# Side-chain replacements in a minibinder against a Flavobacterium DUF4595 protein

The target was a DUF4595 domain-containing protein from Flavobacterium.

Target sequence: MKFQKLSLLSLALMVFSLYSCSSDDSSESDEEVVIVTPAEEKLVSVSNPSGSNMAYMQDKQEFKYDDQKRVNLVGYYFSISYINDELIETKTLGDDVSNADIETKSSITLKNKNITSIISNTVYKRTTGETYSIERDSTVYSYENEYISKIVHYQKRSITGDGKYRLERQMDFQVTNGNITQVKTNDPYNGIVVTNYTYDNTPNILMGDFAYETPLSLVRGYTILMHDKLGKRSANNIVTMENVFTETPFQICYEKISYKRVLDKSGRIKEILLSGNSITSNAAYYPLGKFTDEKVIFEYK

Starting binder: MKVLVKQREERVRVYVLNKGGNELNYVTIEKAELVDIAKDLTGLDLTLEQVIEILQSIDTKSADARYAVREIFRKYKKSL

Predicted starting complex, target first:
Amino acid sequence: MKFQKLSLLSLALMVFSLYSCSSDDSSESDEEVVIVTPAEEKLVSVSNPSGSNMAYMQDKQEFKYDDQKRVNLVGYYFSISYINDELIETKTLGDDVSNADIETKSSITLKNKNITSIISNTVYKRTTGETYSIERDSTVYSYENEYISKIVHYQKRSITGDGKYRLERQMDFQVTNGNITQVKTNDPYNGIVVTNYTYDNTPNILMGDFAYETPLSLVRGYTILMHDKLGKRSANNIVTMENVFTETPFQICYEKISYKRVLDKSGRIKEILLSGNSITSNAAYYPLGKFTDEKVIFEYK
Amino acid sequence: MKVLVKQREERVRVYVLNKGGNELNYVTIEKAELVDIAKDLTGLDLTLEQVIEILQSIDTKSADARYAVREIFRKYKKSL
């Protein structure tokens, strides 16, 4: 766990710079400038209204904030508790709120404001209410020169005979000139995928790096929580992502995506437009080809 | 959304795919555990092959693989 907890592409793209950078904007008036920290609007939703076929995210993801203006609820199902500077706890409810027989609780350990590990426990109950399985996931985050360098996800189950952790996914990062340019993902069930990024020369528009292209889904709430806790951001804005597979993917996967950004008047990301293509190893699915300007929409209040 | 199951010796990986077939989520489950989950939810003694066929034949509303497995077997039981 792995793809959605390990959304590195979102890390390369995701910075909550709009919350931070907006407070730093200079006055545009030629009158006397009063330095006041204005009430800052918050990102309240991200959506992909055309995304029924090509989006990596759910139709809409909504965010709520605590009194310290930190995200503490994503949708109705992912709650976040900030315990101290070294520990964040999360609780995930299922998509079907009428059934609480699966519950995931996670402990996120931080050092120097960066995540070093996530330990998750998922409790499974029988229809009678009795616990019959406990899944434990351990994900370890390593850094080099203050950039994320490796993410390794392990899982074990309490019902398994030997109770050993097994590798679920490993990601290795390359940084060039202050930009994360390559991620190598080893998936024991899908082989090795090499993801390559290109950048423009403009400074990274924080928040505008909210990536929607990745097998490491950004839609589970982890992106908004983790984006500023995974080391230094890439210096520039991503222009393209390209996946190179060692084996033909067993499902439809994005092969290449290009990104365009539409800003509002305040310089915040209003929309991200994705264009690209997909490939498949399974002819039983609908043929997929090129998609153009698929929208991801950001809303603030 | 659809489920795809890929097998190894003692484990399966259950993927949830969006309508376009791209991965949203996955979980890795011991083969014996998956059969036990199916038994609990349906009351039937299904083989692993039957369990996998059911998972791949019934659509899910859940993007979380853990919940999708349970949803599908609940739907299957209702259809009996």
């Amino acid at each position: 766990m792995k793809f959605q907890k390990l959304s590195l592409l979102s890390l390369a793209l995701m910075v909550f710079s709009l919350y931070s950078c907006s407070s730093d904007d200079s006055s545009e008036s030629d009158e006397e400038v009063v330095i006041v920290t204005p009430a800052e609007e918050k990102l309240v939703s991200v959506s992909n209204p055309s995304g029924s076929n090509m989006a990596y995210m759910q139709d809409k993801q909504e965010f709520k904030y605590d009194d310290q203006k930190r995200v503490n609820l994503v949708g109705y199902y992912f709650s976040i508790s900030y315990i101290n500077d070294e520990l964040i706890e999360t609780k995930t409810l299922g998509d079907d709120v009428s059934n609480a027989d699966i519950e995931t609780k996670s402990s996120i350990t931080l050092k120097n404001k960066n995540i070093t590990s996530i330990i998750s426990n998922t409790v499974y109950k029988r229809t009678t209410g009795e616990t019959y399985s406990i899944e434990r996931d351990s994900t370890v985050y390593s850094y080099e020169n203050e950039y994320i360098s490796k993410i390794v996800h392990y899982q074990k189950r309490s019902i398994t005979g030997d109770g050993k952790y097994r590798l679920e996914r490993q990601m290795d990062f390359q940084v060039t000139n202050g930009n994360i340019t390559q991620v190598k993902t080893n998936d024991p069930y899908n082989g090795i995928v090499v993801t390559n990024y290109t950048y423009d020369n403009t400074p990274n528009i924080l928040m505008g790096d909210f990536a929607y292209e990745t097998p490491l889904s950004l839609v589970r709430g982890y992106t908004i929580l983790m984006h500023d806790k995974l080391g230094k951001r890439s210096a520039n804005n991503i222009v393209t992502m390209e996946n190179v597979f060692t084996e033909t993917p067993f499902q439809i996967c994005y092969e290449k995506i290009s990104y365009k950004r539409v800003l509002d008047k305040s310089g915040r990301i209003k929309e991200i437009l994705l264009s690209g293509n997909s490939i498949t190893s399974n002819a039983a699915y609908y043929p997929l080809g090129k998609f153009t300007d698929e929208k991801v929409i950001f809303e603030y209040k | 959304m659809k489920v795809l199951v890929k097998q190894r010796e003692e484990r399966v990986r259950v993927y949830v795919l969006n309508k376009g077939g791209n991965e949203l989520n996955y979980v890795t489950i011991e083969k014996a555990e998956l059969v036990d989950i199916a038994k609990d939810l349906t009351g039937l003694d299904l083989t692993l092959e039957q369990v996998i066929e059911i998972l791949q034949s019934i659509d899910t509303k859940s993007a979380d693989a853990r919940y999708a497995v349970r949803e599908i077997f609940r739907k299957y039981k209702k259809s009996l």

All structures and binding outcomes here were computed, not measured.

## The binder's strands and helix 3

Consider N25D, which improved predicted binding. Asn25, on the binder's strand 3, had only grazed the target's Arg220. Aspartate, similar in size but negatively charged, formed a salt bridge with it, a plausible source of the gain. This mutant became the incumbent.

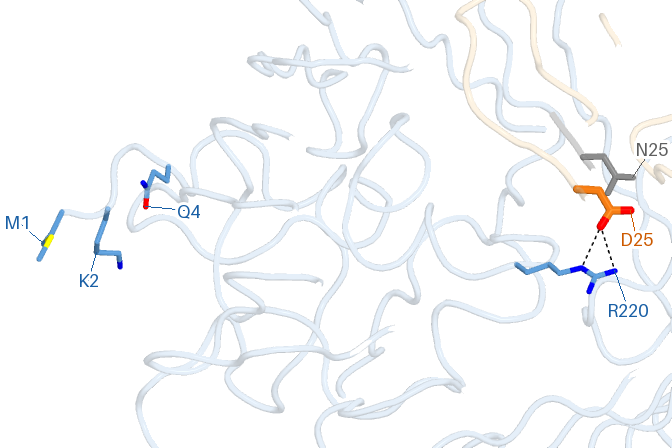
N25D beside the target's Arg220, with the old side chain gray, the new one orange and target residues blue. Here and below, any dashes link polar atoms that lie close in one sampled model; the discussion ignores those that don't recur across predictions.

There was reason to expect that R13I made binding much weaker. Arg13, on the binder's strand 2, had formed salt bridges with the target's Glu168 and Asp187, hydrogen-bonded to the Glu168 backbone and packed against Tyr189. Isoleucine kept only the Tyr189 contact, and the binder's Tyr15 also lost its hydrogen bond to the target's Asp187. This acidic patch apparently needed more than a hydrophobic partner.

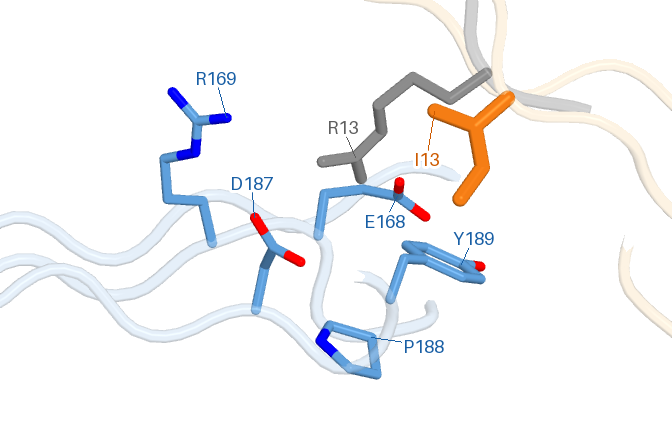
R13I with the target's Glu168, Asp187 and Tyr189.

R66F was a large predicted regression from the incumbent. Arg66, on the binder's helix 3, had paired with the target's Glu135 and Asp137. Phenylalanine gave up those salt bridges and lay against the target's Ile102, Tyr124 and Arg157. The whole binder also shifted, so the cost may have included both lost charge pairing and a disturbed fit.

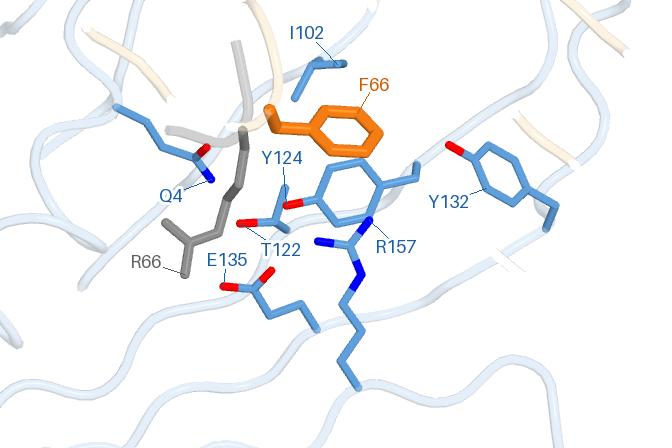
R66F among the target's Ile102, Tyr124, Glu135 and Arg157.

By the model's reckoning, R13Y was a far weaker binder than the incumbent. Like isoleucine, tyrosine rested against the target's Tyr189 but reproduced none of arginine's bonds to Glu168 and Asp187. An aromatic ring, even with a hydroxyl, seemed a poor substitute for the positive charge.

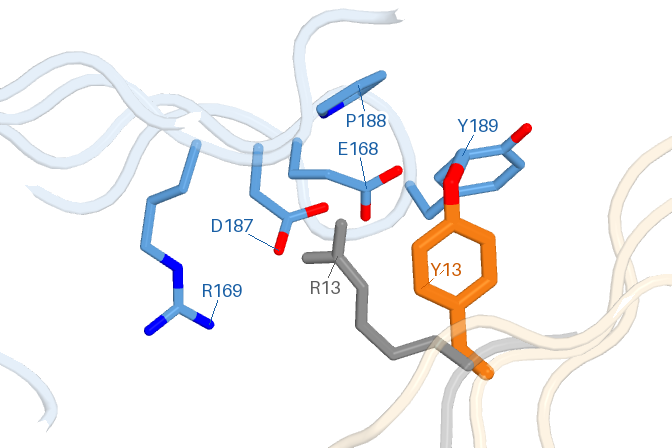
R13Y with the target's Glu168, Asp187 and Tyr189.

## The loop before strand 3, and the helices

The predicted effect of N22R on binding was favorable. Asn22, in a binder loop, had simply leaned on the target's Tyr254. Arginine reached further, forming a salt bridge with the target's Glu255, hydrogen-bonding to Ser278 and the Met54 backbone, and lying along Met54, Ala55 and Tyr56. Its length and charged tip probably both helped. The binder's Asp25 lost its salt bridge to the target's Arg220, yet N25D+N22R became the incumbent.

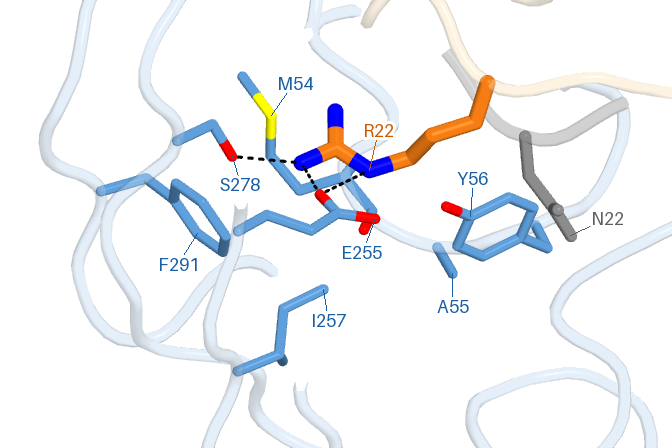
N22R with the target's Met54, Ala55, Tyr56, Glu255 and Ser278.

Against the incumbent, R66W lost on predicted affinity. Tryptophan touched the target's Ile102 and Glu135 but could not replace arginine's salt bridges to Glu135 and Asp137. On the binder's helix 1, Glu33 and Ile37 also came away from the target's Tyr132. As with phenylalanine, a ring appeared not to compensate for the missing charge.

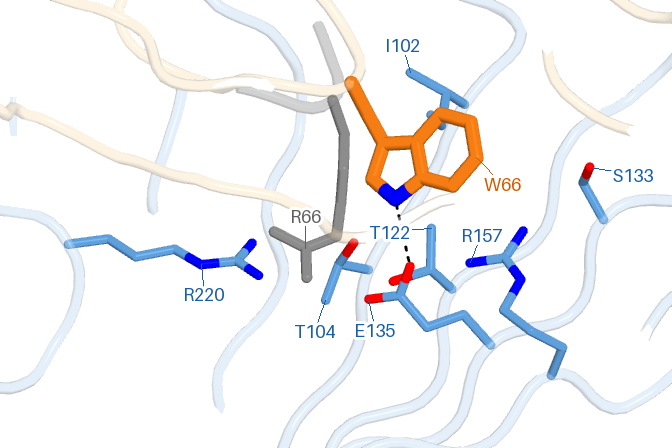
R66W near the target's Ile102, Glu135 and Arg157.

Consider E33Q, which left predicted binding about the same. Glu33, on the binder's helix 1, had made a salt bridge with the target's Arg157 and hydrogen bonds to Ser133 and Thr160. Glutamine kept those hydrogen bonds and met Arg157 with another, suggesting that a neutral polar group sufficed. The incumbent kept glutamate.

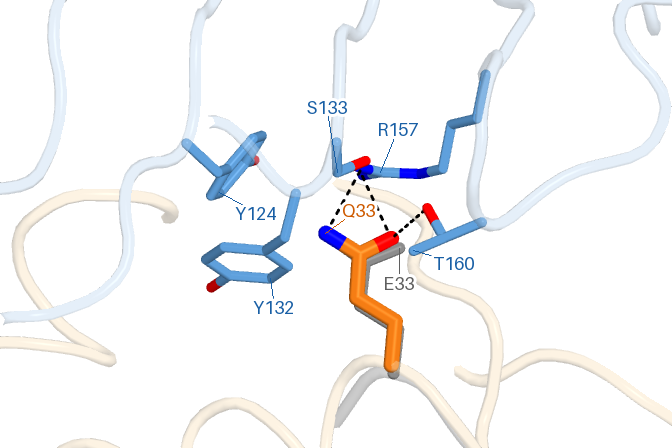
E33Q with the target's Ser133, Arg157 and Thr160.

## The strands and their surroundings

There was reason to expect that L24Y made binding much weaker. Leu24, on the binder's strand 3, had nestled against the target's Met57 and Gln58. Tyrosine added hydrogen bonds to the backbone of Tyr56 and Met57, but the binder's Arg22 and Asn18 lost their backbone partners at the target's Met54 and Met57, respectively. The larger ring may have unsettled the adjoining loop, outweighing its own new bonds.

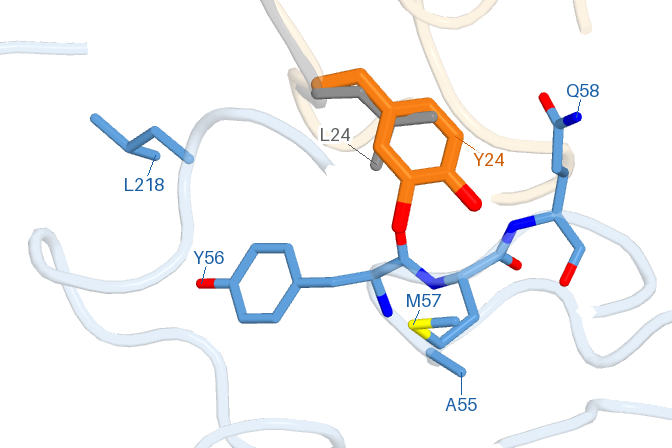
L24Y beside the target's Tyr56, Met57 and Gln58.

R13E was a predicted regression from the incumbent. Glutamate stayed against the target's Tyr189 and hydrogen-bonded to Asn190, but it lost arginine's salt bridges and put a negative charge near Asp187. Every replacement here had removed those bridges, making their loss the likely common cause. The contacts did not clearly explain why reversing the charge cost less than isoleucine or tyrosine had.

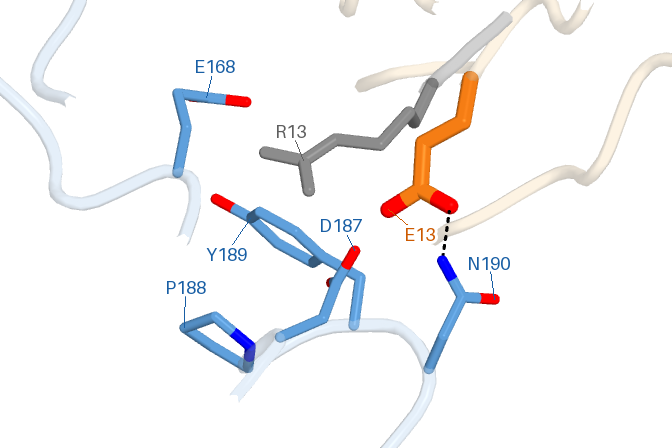
R13E with the target's Glu168, Asp187, Tyr189 and Asn190.

By the model's reckoning, R70F was about as good a binder as the incumbent. Arg70, on the binder's helix 3, had formed a salt bridge with the target's Asp101 and a hydrogen bond to Tyr132. Phenylalanine instead packed against Asp101, Ile102 and Tyr124, which perhaps offset the lost polar bonds. Arginine was retained.

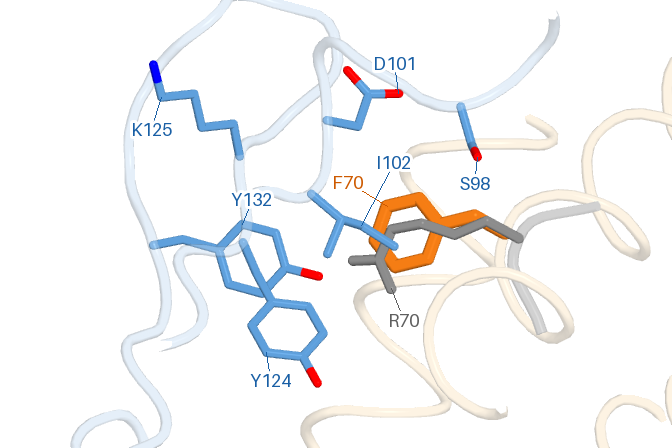
R70F among the target's Asp101, Ile102, Tyr124 and Tyr132.

The predicted effect of R22E on binding was unfavorable. Glutamate gave up arginine's contacts with the target's Glu255, Ser278 and Met54 through Tyr56, settling by Tyr254 as asparagine had, though with a hydrogen bond. The binder's Asn18 also lost its bonds to the backbone of the target's Asn53 and Ala55. This supported the inference that the site favored a long, positive side chain.

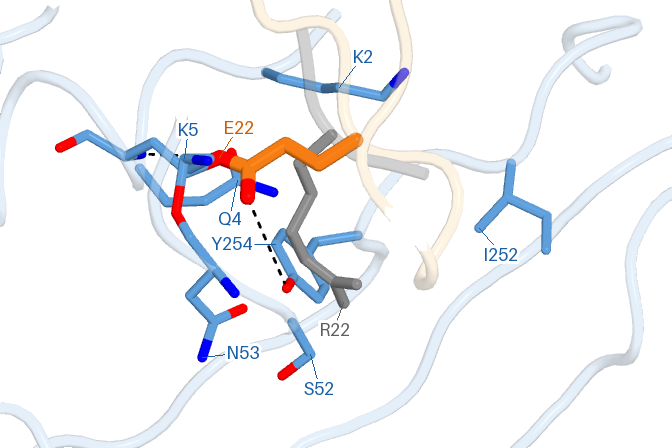
R22E near the target's Asn53, Ile252 and Tyr254.

Against the incumbent, E30N roughly tied on predicted affinity. Glu30, on the binder's strand 3, had touched the target's Gly161, whereas asparagine hydrogen-bonded to the Thr160 backbone. One modest contact seemed to stand in for another, and the replacement was not kept.

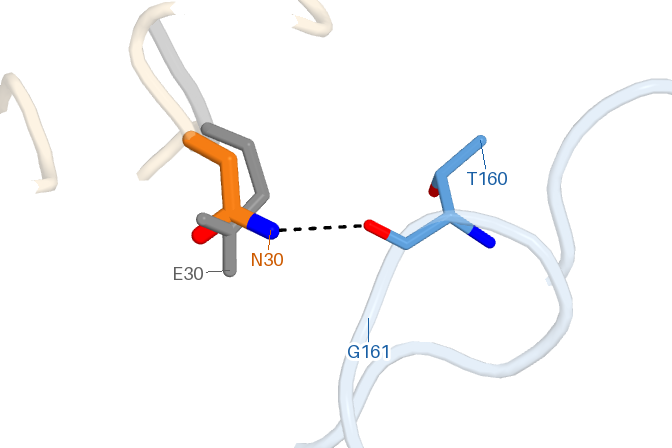
E30N beside the target's Thr160 and Gly161.

Consider R11K, which made no real difference to predicted binding. Arg11, on the binder's strand 2, had lain against the target's Arg166 despite their like charges. Lysine hardly reached Arg166 or Tyr189, so the lost packing and eased repulsion may have cancelled, or both may have been minor. The incumbent stood.

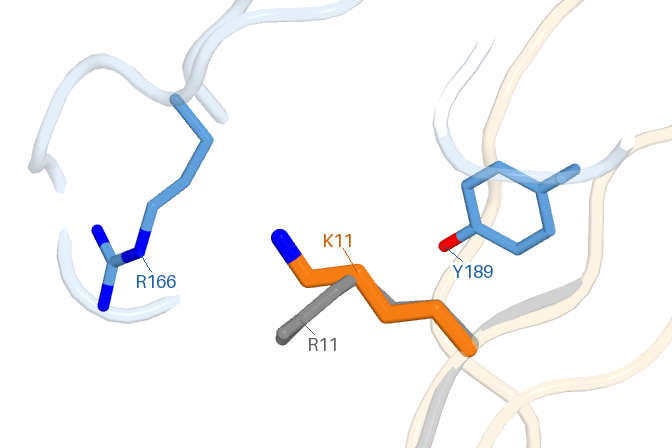
R11K near the target's Arg166 and Tyr189.

## Position 67 on helix 3

There was reason to expect that Y67F made binding neither stronger nor weaker. The binder's Tyr67 had hydrogen-bonded to the backbone of the target's Thr92 and rested on Thr92, Asn99 and Ile102. Phenylalanine lost the bond but kept the packing, extending it to Leu93 and Gly94. The hydroxyl appeared dispensable, though the incumbent kept it.

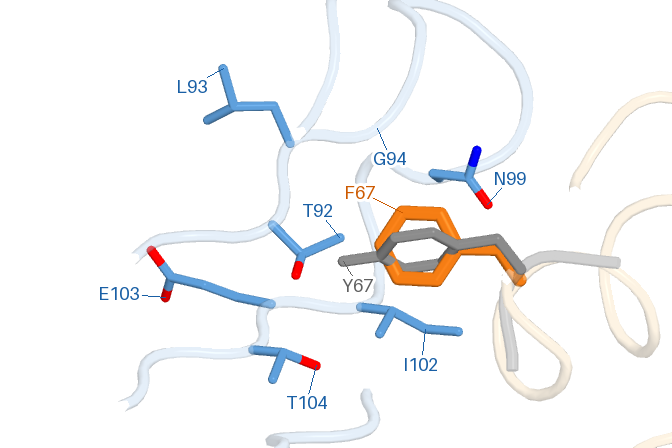
Y67F with the target's Thr92, Leu93, Gly94, Asn99 and Ile102.

Y67I brought essentially no predicted change from the incumbent and was not adopted. The smaller isoleucine only brushed the target's Thr92 through Asp95 and Ile102. Since even the ring could go, this position probably contributed little despite its apparently close fit.

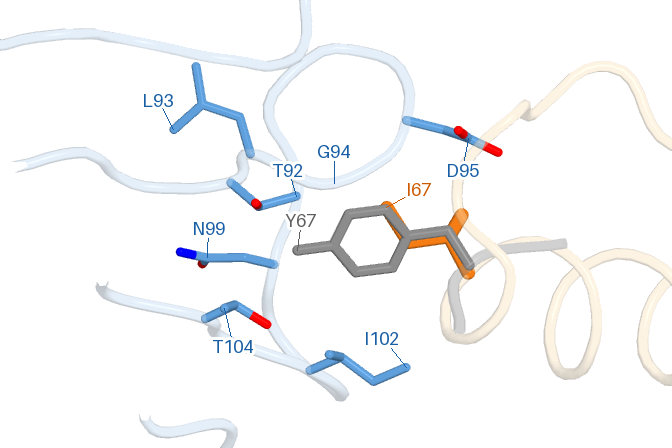
Y67I near the target's Thr92, Leu93, Gly94, Asp95 and Ile102.

## The resulting complex

The best design was N25D+N22R. It was predicted to bind far better than the starting binder, and its interface was modelled with confidence.

Final binder: MKVLVKQREERVRVYVLNKGGRELDYVTIEKAELVDIAKDLTGLDLTLEQVIEILQSIDTKSADARYAVREIFRKYKKSL

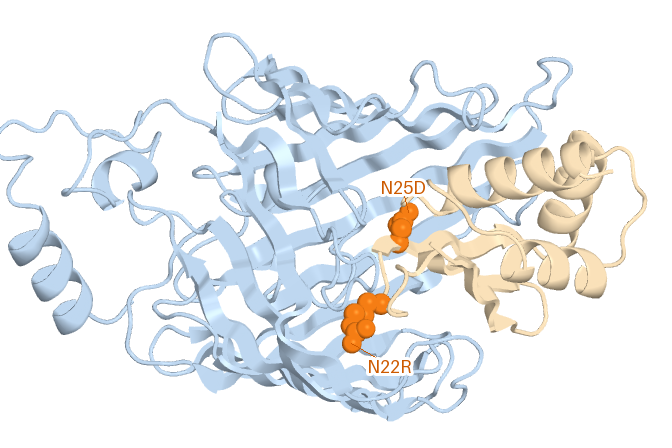
The final complex, with the target pale blue, the binder pale orange and the N25D+N22R side chains as orange spheres.

## What the predictions favored

The predictions favored arginine at three binder positions facing acidic target residues: 13 against Glu168 and Asp187, 22 against Glu255 and the Met54 backbone, and 66 against Glu135 and Asp137. Leucine suited binder position 24, beside the target's Met57 and Gln58. Aspartate was preferred to asparagine at binder position 25, although its salt bridge was absent from the final model and its benefit was not retested alongside Arg22.

The replacements tried at binder positions 11, 30, 33, 67 and 70 were tolerated, even when they removed a salt bridge, so a modelled contact alone did not mark a residue as essential. The predictions argued against hydrophobic or aromatic residues at 13, aromatic rings at 66, glutamate at 13 or 22, and the bulkier tyrosine at 24.